Side-chain choices in a minibinder for a trafficking protein particle complex subunit

This site on a eukaryotic trafficking protein particle complex subunit mixes oily helical surfaces with charged side chains. A binder, here a 92-residue minibinder, must cover the oily parts without stranding polar groups away from water. All structures and binding effects described here are computed, not measured.

Target sequence: MSSSRASTWNKLGDAAYAKSEKVSADLVALTYGSFVREIIKDFEEPDQVNKELEKLGYNIGIRLIEDFLAKSGISNCSSFEESAEIISRVAFKMFLGIRATVSNWNSEHNSCSIIFDENPLAEYVELPPEYTHSLFYSNLLCGVIRGALEMVQIIVECEFVKDQLRGDDTNEINIRFKEMLQEQVPWNDEE

Starting binder: GLAERLEDIAYNSPEGKELMSSTDNEPAMFFDLDILMVGMEQLREHAIEKVKEANGEATEEDEEEIEEEKAELFKELLEEVAERAEALQAAQ

Here is the predicted structure of the unmutated complex.
Amino acid sequence: MSSSRASTWNKLGDAAYAKSEKVSADLVALTYGSFVREIIKDFEEPDQVNKELEKLGYNIGIRLIEDFLAKSGISNCSSFEESAEIISRVAFKMFLGIRATVSNWNSEHNSCSIIFDENPLAEYVELPPEYTHSLFYSNLLCGVIRGALEMVQIIVECEFVKDQLRGDDTNEINIRFKEMLQEQVPWNDEE
Amino acid sequence: GLAERLEDIAYNSPEGKELMSSTDNEPAMFFDLDILMVGMEQLREHAIEKVKEANGEATEEDEEEIEEEKAELFKELLEEVAERAEALQAAQ
């Protein structure tokens, strides 16, 4: 077990955060809230809203991965375990300015949780009562993780498990490893 | 297409310029714009699907009308975010 490896990733997260141009966390949270309001208007059904927020995150995640790798200085991940630590120590710090931890590994080490006690996206949120039990307001984060990992050949499933907006004591995203994509996939534009 | 309209709105419209001026940092707006621009495309796709379910297909006129509606929504959201950004600065 390498505490020096964890220390290295913490330093990379701090450095990437310091190098990044900052946007007010409050402004990002308010922008996201405006979009969530529009999704609720359009889809109404909480399960469908959750899916649309994850889809939004996925589409953002596939666009963010190149910027993340460039600013963090991280080479491609070689394993799911390593990717979970990088997400919690580097990506959460770089993009959200917060520390997250990895825990709840299953015995096969293909499932874990990302746990965080602060959620800047949720700062100004008070959900309508009819949504508090079924809507995961920050489900965008599940999508960002899935999209970013897919671009580095790692297929996962992500689900919010705990949400402080619902009254839980912390926030928890479960990540389950599904497969590693083939290293060589033809990307030919044929005539 | 909608993407070109959204870029024009973000950088050349009164609504987009208001947001840029209220934050003092144009490059820092990139994440907020990504959320809204990607979101408008997602809502456009959903609206087109609804038309196809009702009518069997979506005409070019249907798609243009939907794009215009989403571009207008984008302007409204940019103005709203700019007002909130100004309020945050005033509270500090």

Each round edits the parent, meaning the best binder so far.

Round 1 makes L77V and R84H in binder helix 4. L77 grazes target S34, R37 and E38, and R84 rests on target L30. Do these edits reduce the predicted hold on the target?

Prediction: Yes, the hold is reduced, and the parent stays. V77 meets target S34 and H84 keeps target L30, but binder D32 loses its contacts with target V28 and T31. The shorter side chains may seat the helix differently, though neither edit is isolated.

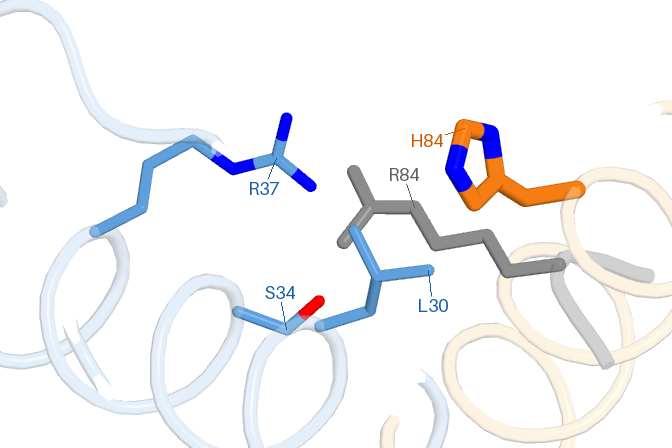
R84H is shown with the old side chain in gray, the new one in orange, and target L30, S34 and R37 in blue. These views use one predicted model apiece and draw its polar contacts as dashes; a bond that most other predictions lack is treated as absent in the text.

Round 2 makes Q42L and V81H. Q42, in helix 3, hydrogen-bonds to target E52 and the backbone of target L56, while V81, in helix 4, touches target L27 and T31. How does the variant compare with the parent in predicted affinity?

Prediction: It falls far short and is dropped. No reliable binding arrangement emerges. Removing hydrogen bonds, pushing a polar ring against a largely oily surface, or both could be responsible.

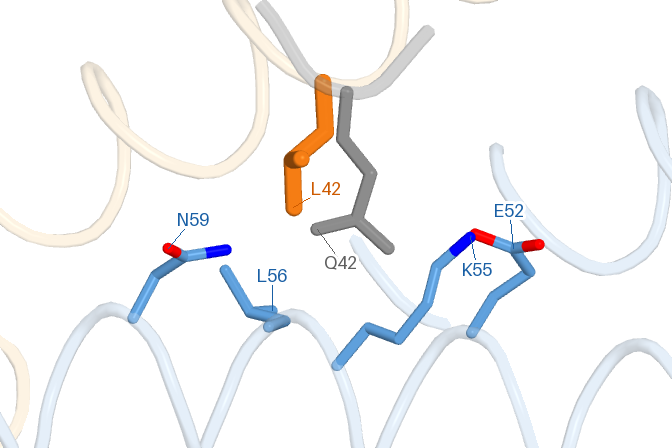
Q42L is shown with target E52, K55, L56 and N59.

Round 3 makes D32P and A85M. D32, in helix 3, touches target V28 and hydrogen-bonds to target T31, and A85, in helix 4, meets target L27. Would these edits tighten or loosen the modelled grip?

Prediction: They tighten it, and the variant becomes the parent. The binder shifts, with P32 against target V23, L27, V28 and T31, and M85 across target D26, L27 and L30. Binder R84 gains a salt bridge to target E126. Shedding a charge and adding nonpolar reach both plausibly suit this patch.

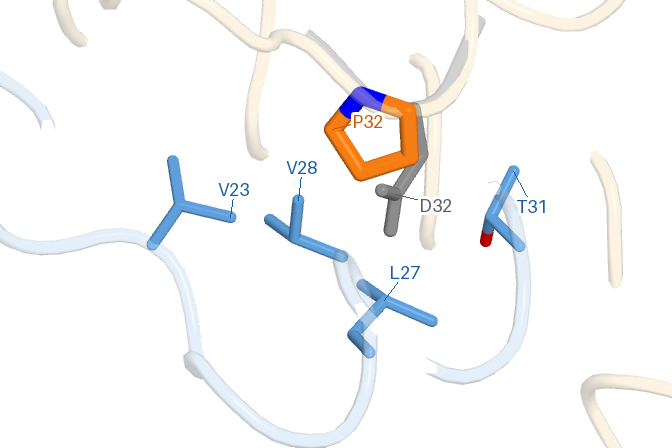
D32P is shown with target V23, L27, V28 and T31.

Round 4 makes N25D and Q42R. Loop residue N25 brushes target E21, and Q42 hydrogen-bonds to target E52 and L56. How would the edits change predicted engagement?

Prediction: Engagement is about unchanged, so the parent stays. D25 has no lasting contact. R42 touches target F43 and forms a salt bridge with target E52, but sits near positive target K55, which loses its bridge to binder E45. Gains and losses may cancel.

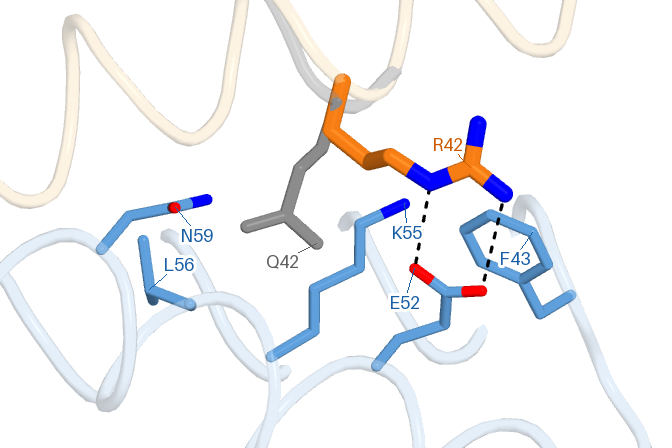
Q42R is shown with target F43, E52, K55, L56 and N59.

Round 5 makes L43M and V81I. L43, in helix 3, lies against target F35 and D42, and V81 now touches target L30. Is the computed affinity left intact?

Prediction: Yes, it is about the same, and the parent stays. M43 meets target E38, I39 and D42, and I81 meets target T31. Both positions seem to tolerate modest nonpolar swaps.

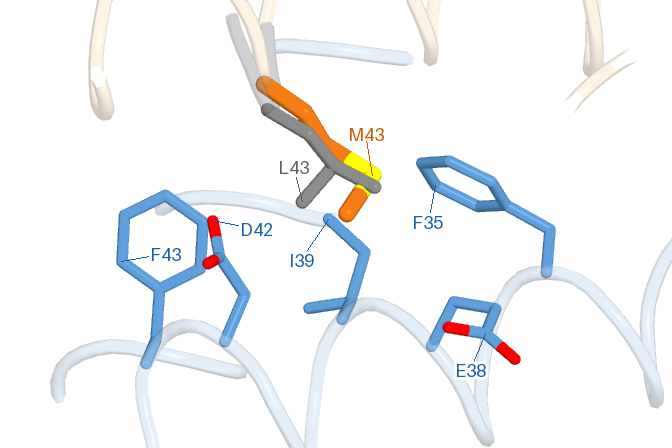
L43M is shown with target F35, E38, I39, D42 and F43.

Round 6 makes L19F and A28E. L19, in helix 2, touches target L27, and A28, in helix 3, skims target V23 and F95. Do the edits reduce the predicted hold?

Prediction: No, the hold becomes firmer, and both carry forward. F19 keeps target L27, E28 has no stable partner, and binder F31 gains target V28 and I60. The benefit may come indirectly from better seating of F31, but the contacts do not single out either edit.

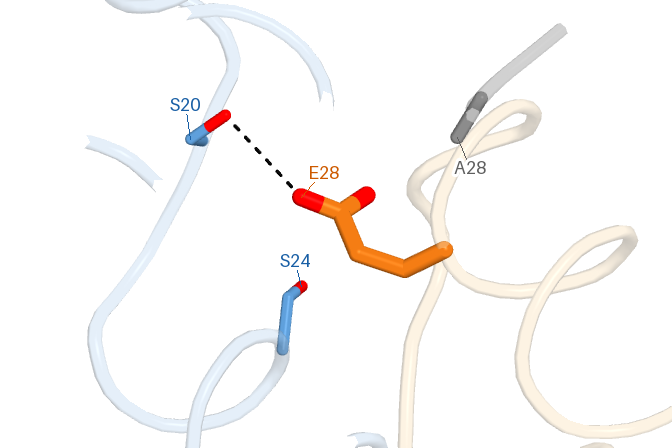
A28E is shown with target S20 and S24, the old binder overlaid on the new pose.

Round 7 makes F30H and R84F. F30, in helix 3, has no lasting target contact. R84 touches target L30 and pairs with target E126, close to positive target R37. How does predicted affinity compare with the parent's?

Prediction: It matches closely, and the parent stays. H30 remains unengaged, F84 keeps target L30, and binder D34 loses its salt bridge to target R63. Relief of repulsion at position 84 may offset the lost charge pairing.

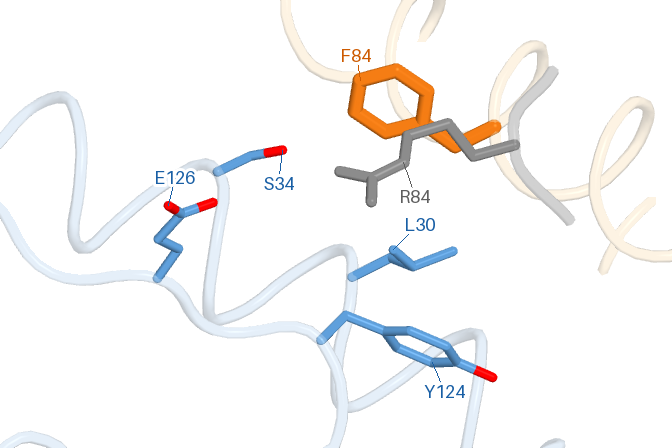
R84F is shown with target L30, S34, Y124 and E126.

Round 8 makes F19H and L73F. F19 leans on target L27, and L73, in helix 4, on target E38. Would the modelled grip tighten or loosen?

Prediction: It loosens greatly, and the edits are dropped. The binder shifts, H19 moves to target K22, and F73 touches target F35 and E38. Binder F31 loses target I60. Histidine may cover target L27 poorly, or the bulkier F73 may displace the binder.

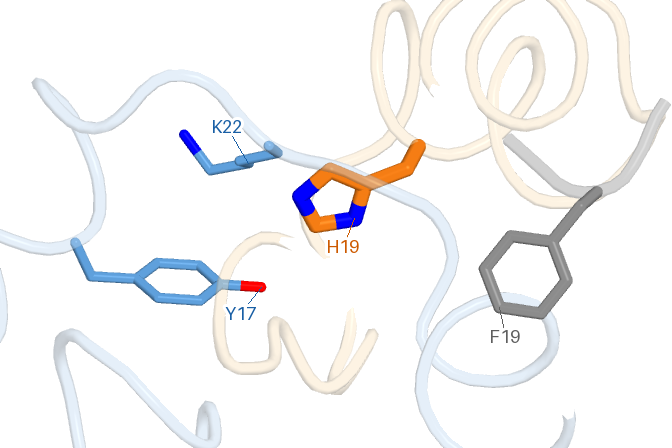
F19H is shown with target Y17 and K22, the old binder overlaid on the new pose.

Round 9 makes P32N and L77H. P32 sits against target L27, V28 and T31, and L77 against target E38. How would predicted engagement change?

Prediction: It weakens sharply, and the parent stays. The variant cannot be placed with confidence. Both edits make nonpolar contact residues polar, which may make them costlier to bury.

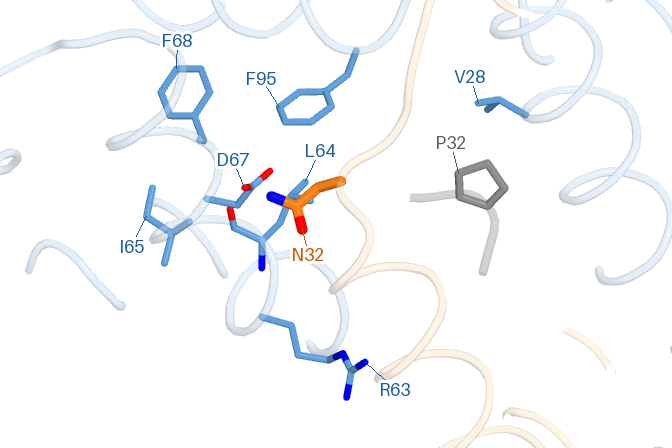
P32N is overlaid on the parent's pose, with target residues including V28, R63, L64 and F95.

Round 10 makes H46F and V81H. H46, in helix 3, touches target D42 and F43, and V81 touches target L30 and T31. Does the computed affinity stay intact?

Prediction: No, it drops steeply, and neither edit is kept. In a different pose, F46 retains the same neighbours, while H81 hydrogen-bonds to target D26 and touches target L30 and Y124. V81H also appears in round 2, making it the likelier cause, though it is never tested alone.

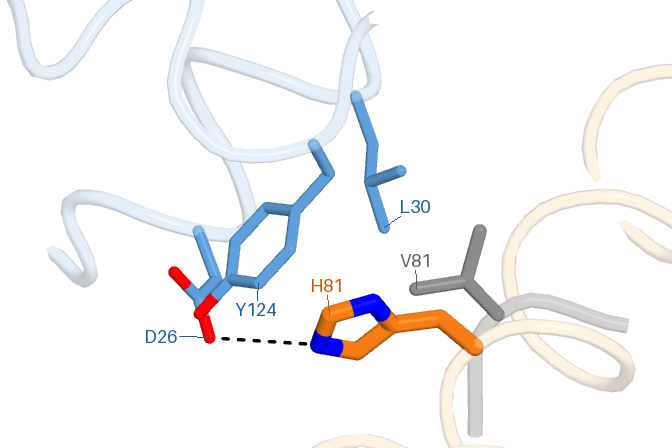
V81H is shown with target D26, L30 and Y124, the old binder overlaid on the new pose.

Round 11 makes P32A alone, where proline contacts target L27, V28 and T31. Does it reduce the predicted hold?

Prediction: No, the hold becomes firmer, giving a new parent. A32 keeps those neighbours, binder F19 reaches target T31, and binder E28 touches target A25 and hydrogen-bonds to the backbone of target L27. Alanine is also compact and nonpolar but suits a helix better, which may let nearby residues settle.

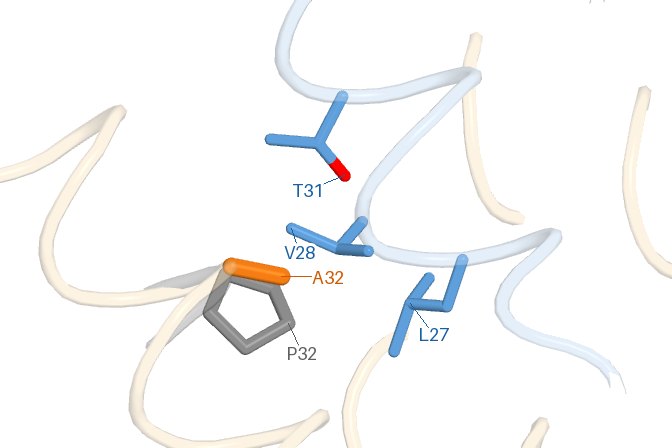
P32A is shown with target L27, V28 and T31.

Round 12 makes I35W and Q42Y in helix 3. I35 nestles among target T31, Y32, F35, I60 and L140, and Q42 hydrogen-bonds to the target backbone at E52 and L56. How does the variant compare in predicted affinity?

Prediction: It falls far short of the parent and is dropped. W35 gains target V28 but loses target T31 and F35. Y42 hydrogen-bonds to target E52 without the backbone bonds, and binder E26 loses its salt bridge to target K71. Since position 42 accepts a long arginine, crowding by tryptophan seems the likelier cause.

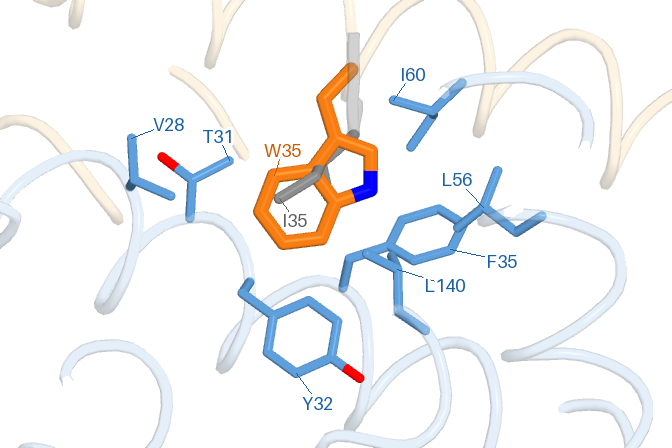
I35W is shown with target V28, T31, Y32, F35, L56, I60 and L140.

Round 13 makes F31Y and L77W. F31, in helix 3, is surrounded by target V28, I60, L64, F95, L96, L140 and V144, and L77 touches target E38. Would the edits tighten or loosen the modelled grip?

Prediction: They loosen it greatly, and the parent stays. With no dependable pose, the cause is uncertain. Tyrosine may bury an unpaired hydroxyl in an oily pocket, or tryptophan may be too large at position 77.

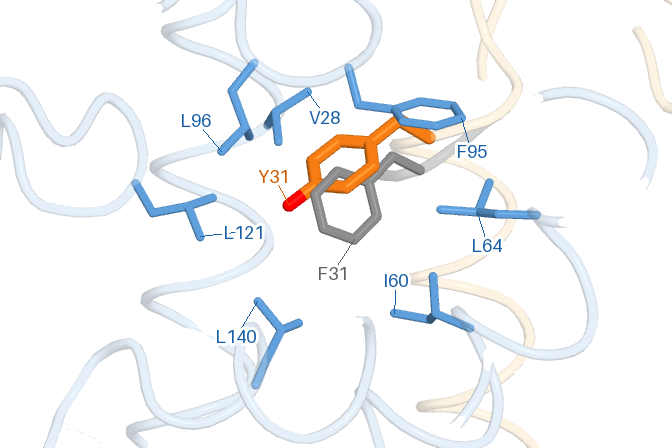
F31Y is shown with target V28, I60, L64, F95, L96, L121 and L140.

Round 14 makes L36V in helix 3, where leucine rests on target T31. How would it change predicted engagement?

Prediction: Engagement is essentially unchanged, and the parent stays. V36 only grazes target T31, while binder H46 gains a hydrogen bond to target D42. Leucine's extra reach apparently matters little.

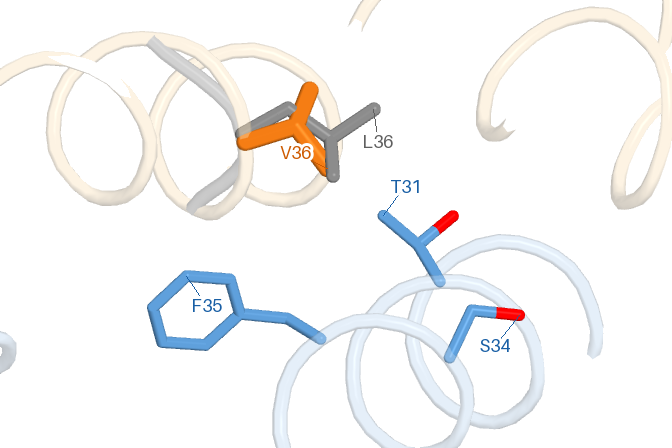
L36V is shown with target T31, S34 and F35.

Round 15 makes S22Y and L88F. S22, in helix 2, brushes target L27, and L88, in helix 4, touches target D26 and Y124. Is the computed affinity left intact?

Prediction: Yes, it is about the same, so neither edit is kept. Y22 still only skims target L27, and F88 retains target Y124. The rings seem to add little useful contact.

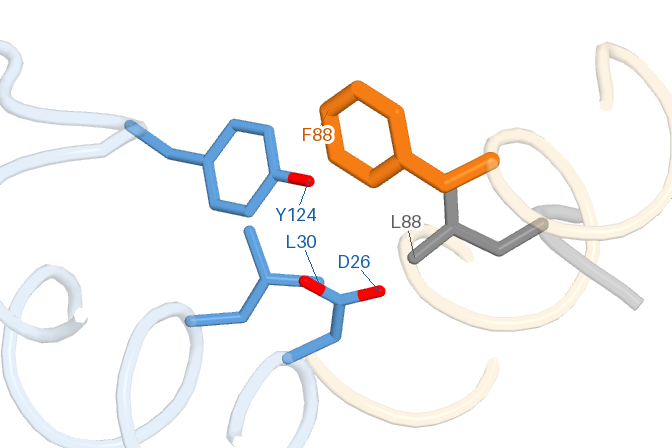
L88F is shown with target D26, L30 and Y124.

The best design overall comes from round 11 and is predicted to bind far better than the start, from which it differs by L19F, A28E, D32A and A85M.

Final binder: GLAERLEDIAYNSPEGKEFMSSTDNEPEMFFALDILMVGMEQLREHAIEKVKEANGEATEEDEEEIEEEKAELFKELLEEVAERMEALQAAQ

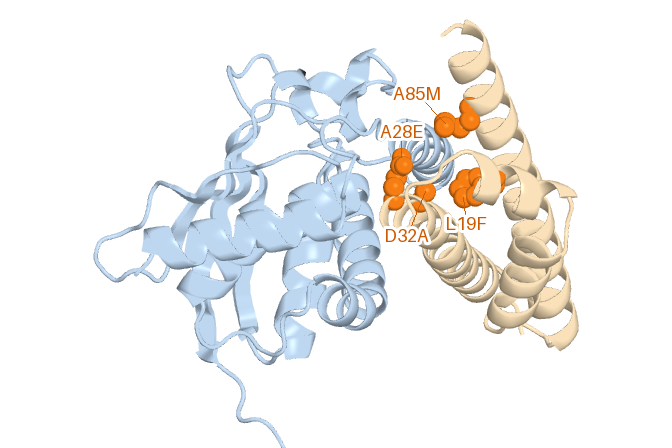
The final complex shows the target in pale blue and the binder in pale orange, with side chains that differ from the start as orange spheres.

The predictions favor a nonpolar core on binder helix 3, with F31 in the pocket around target I60, L64 and F95, and I35 beside target Y32 and F35. Binder position 32 does best with alanine, whose advantage over proline is the only gain isolated to one edit. Binder F19, V81 and M85 give nonpolar cover to the patch around target L27, L30 and T31.

Polar contacts border this core. Binder E28 and Q42 hydrogen-bond to the target backbone, and binder E26, D34, E45 and E80 pair with target K71, R63, K55 and R37, respectively. Binder positions 36, 43, 84 and 88 tolerate the nonpolar replacements tried.

The predictions disfavor variants with polar residues at binder positions 19, 32 or 81, a hydroxyl at 31, a bulky ring at 35, or any tested replacement of L77. Those warnings come from paired edits, so the share belonging to each position remains an inference.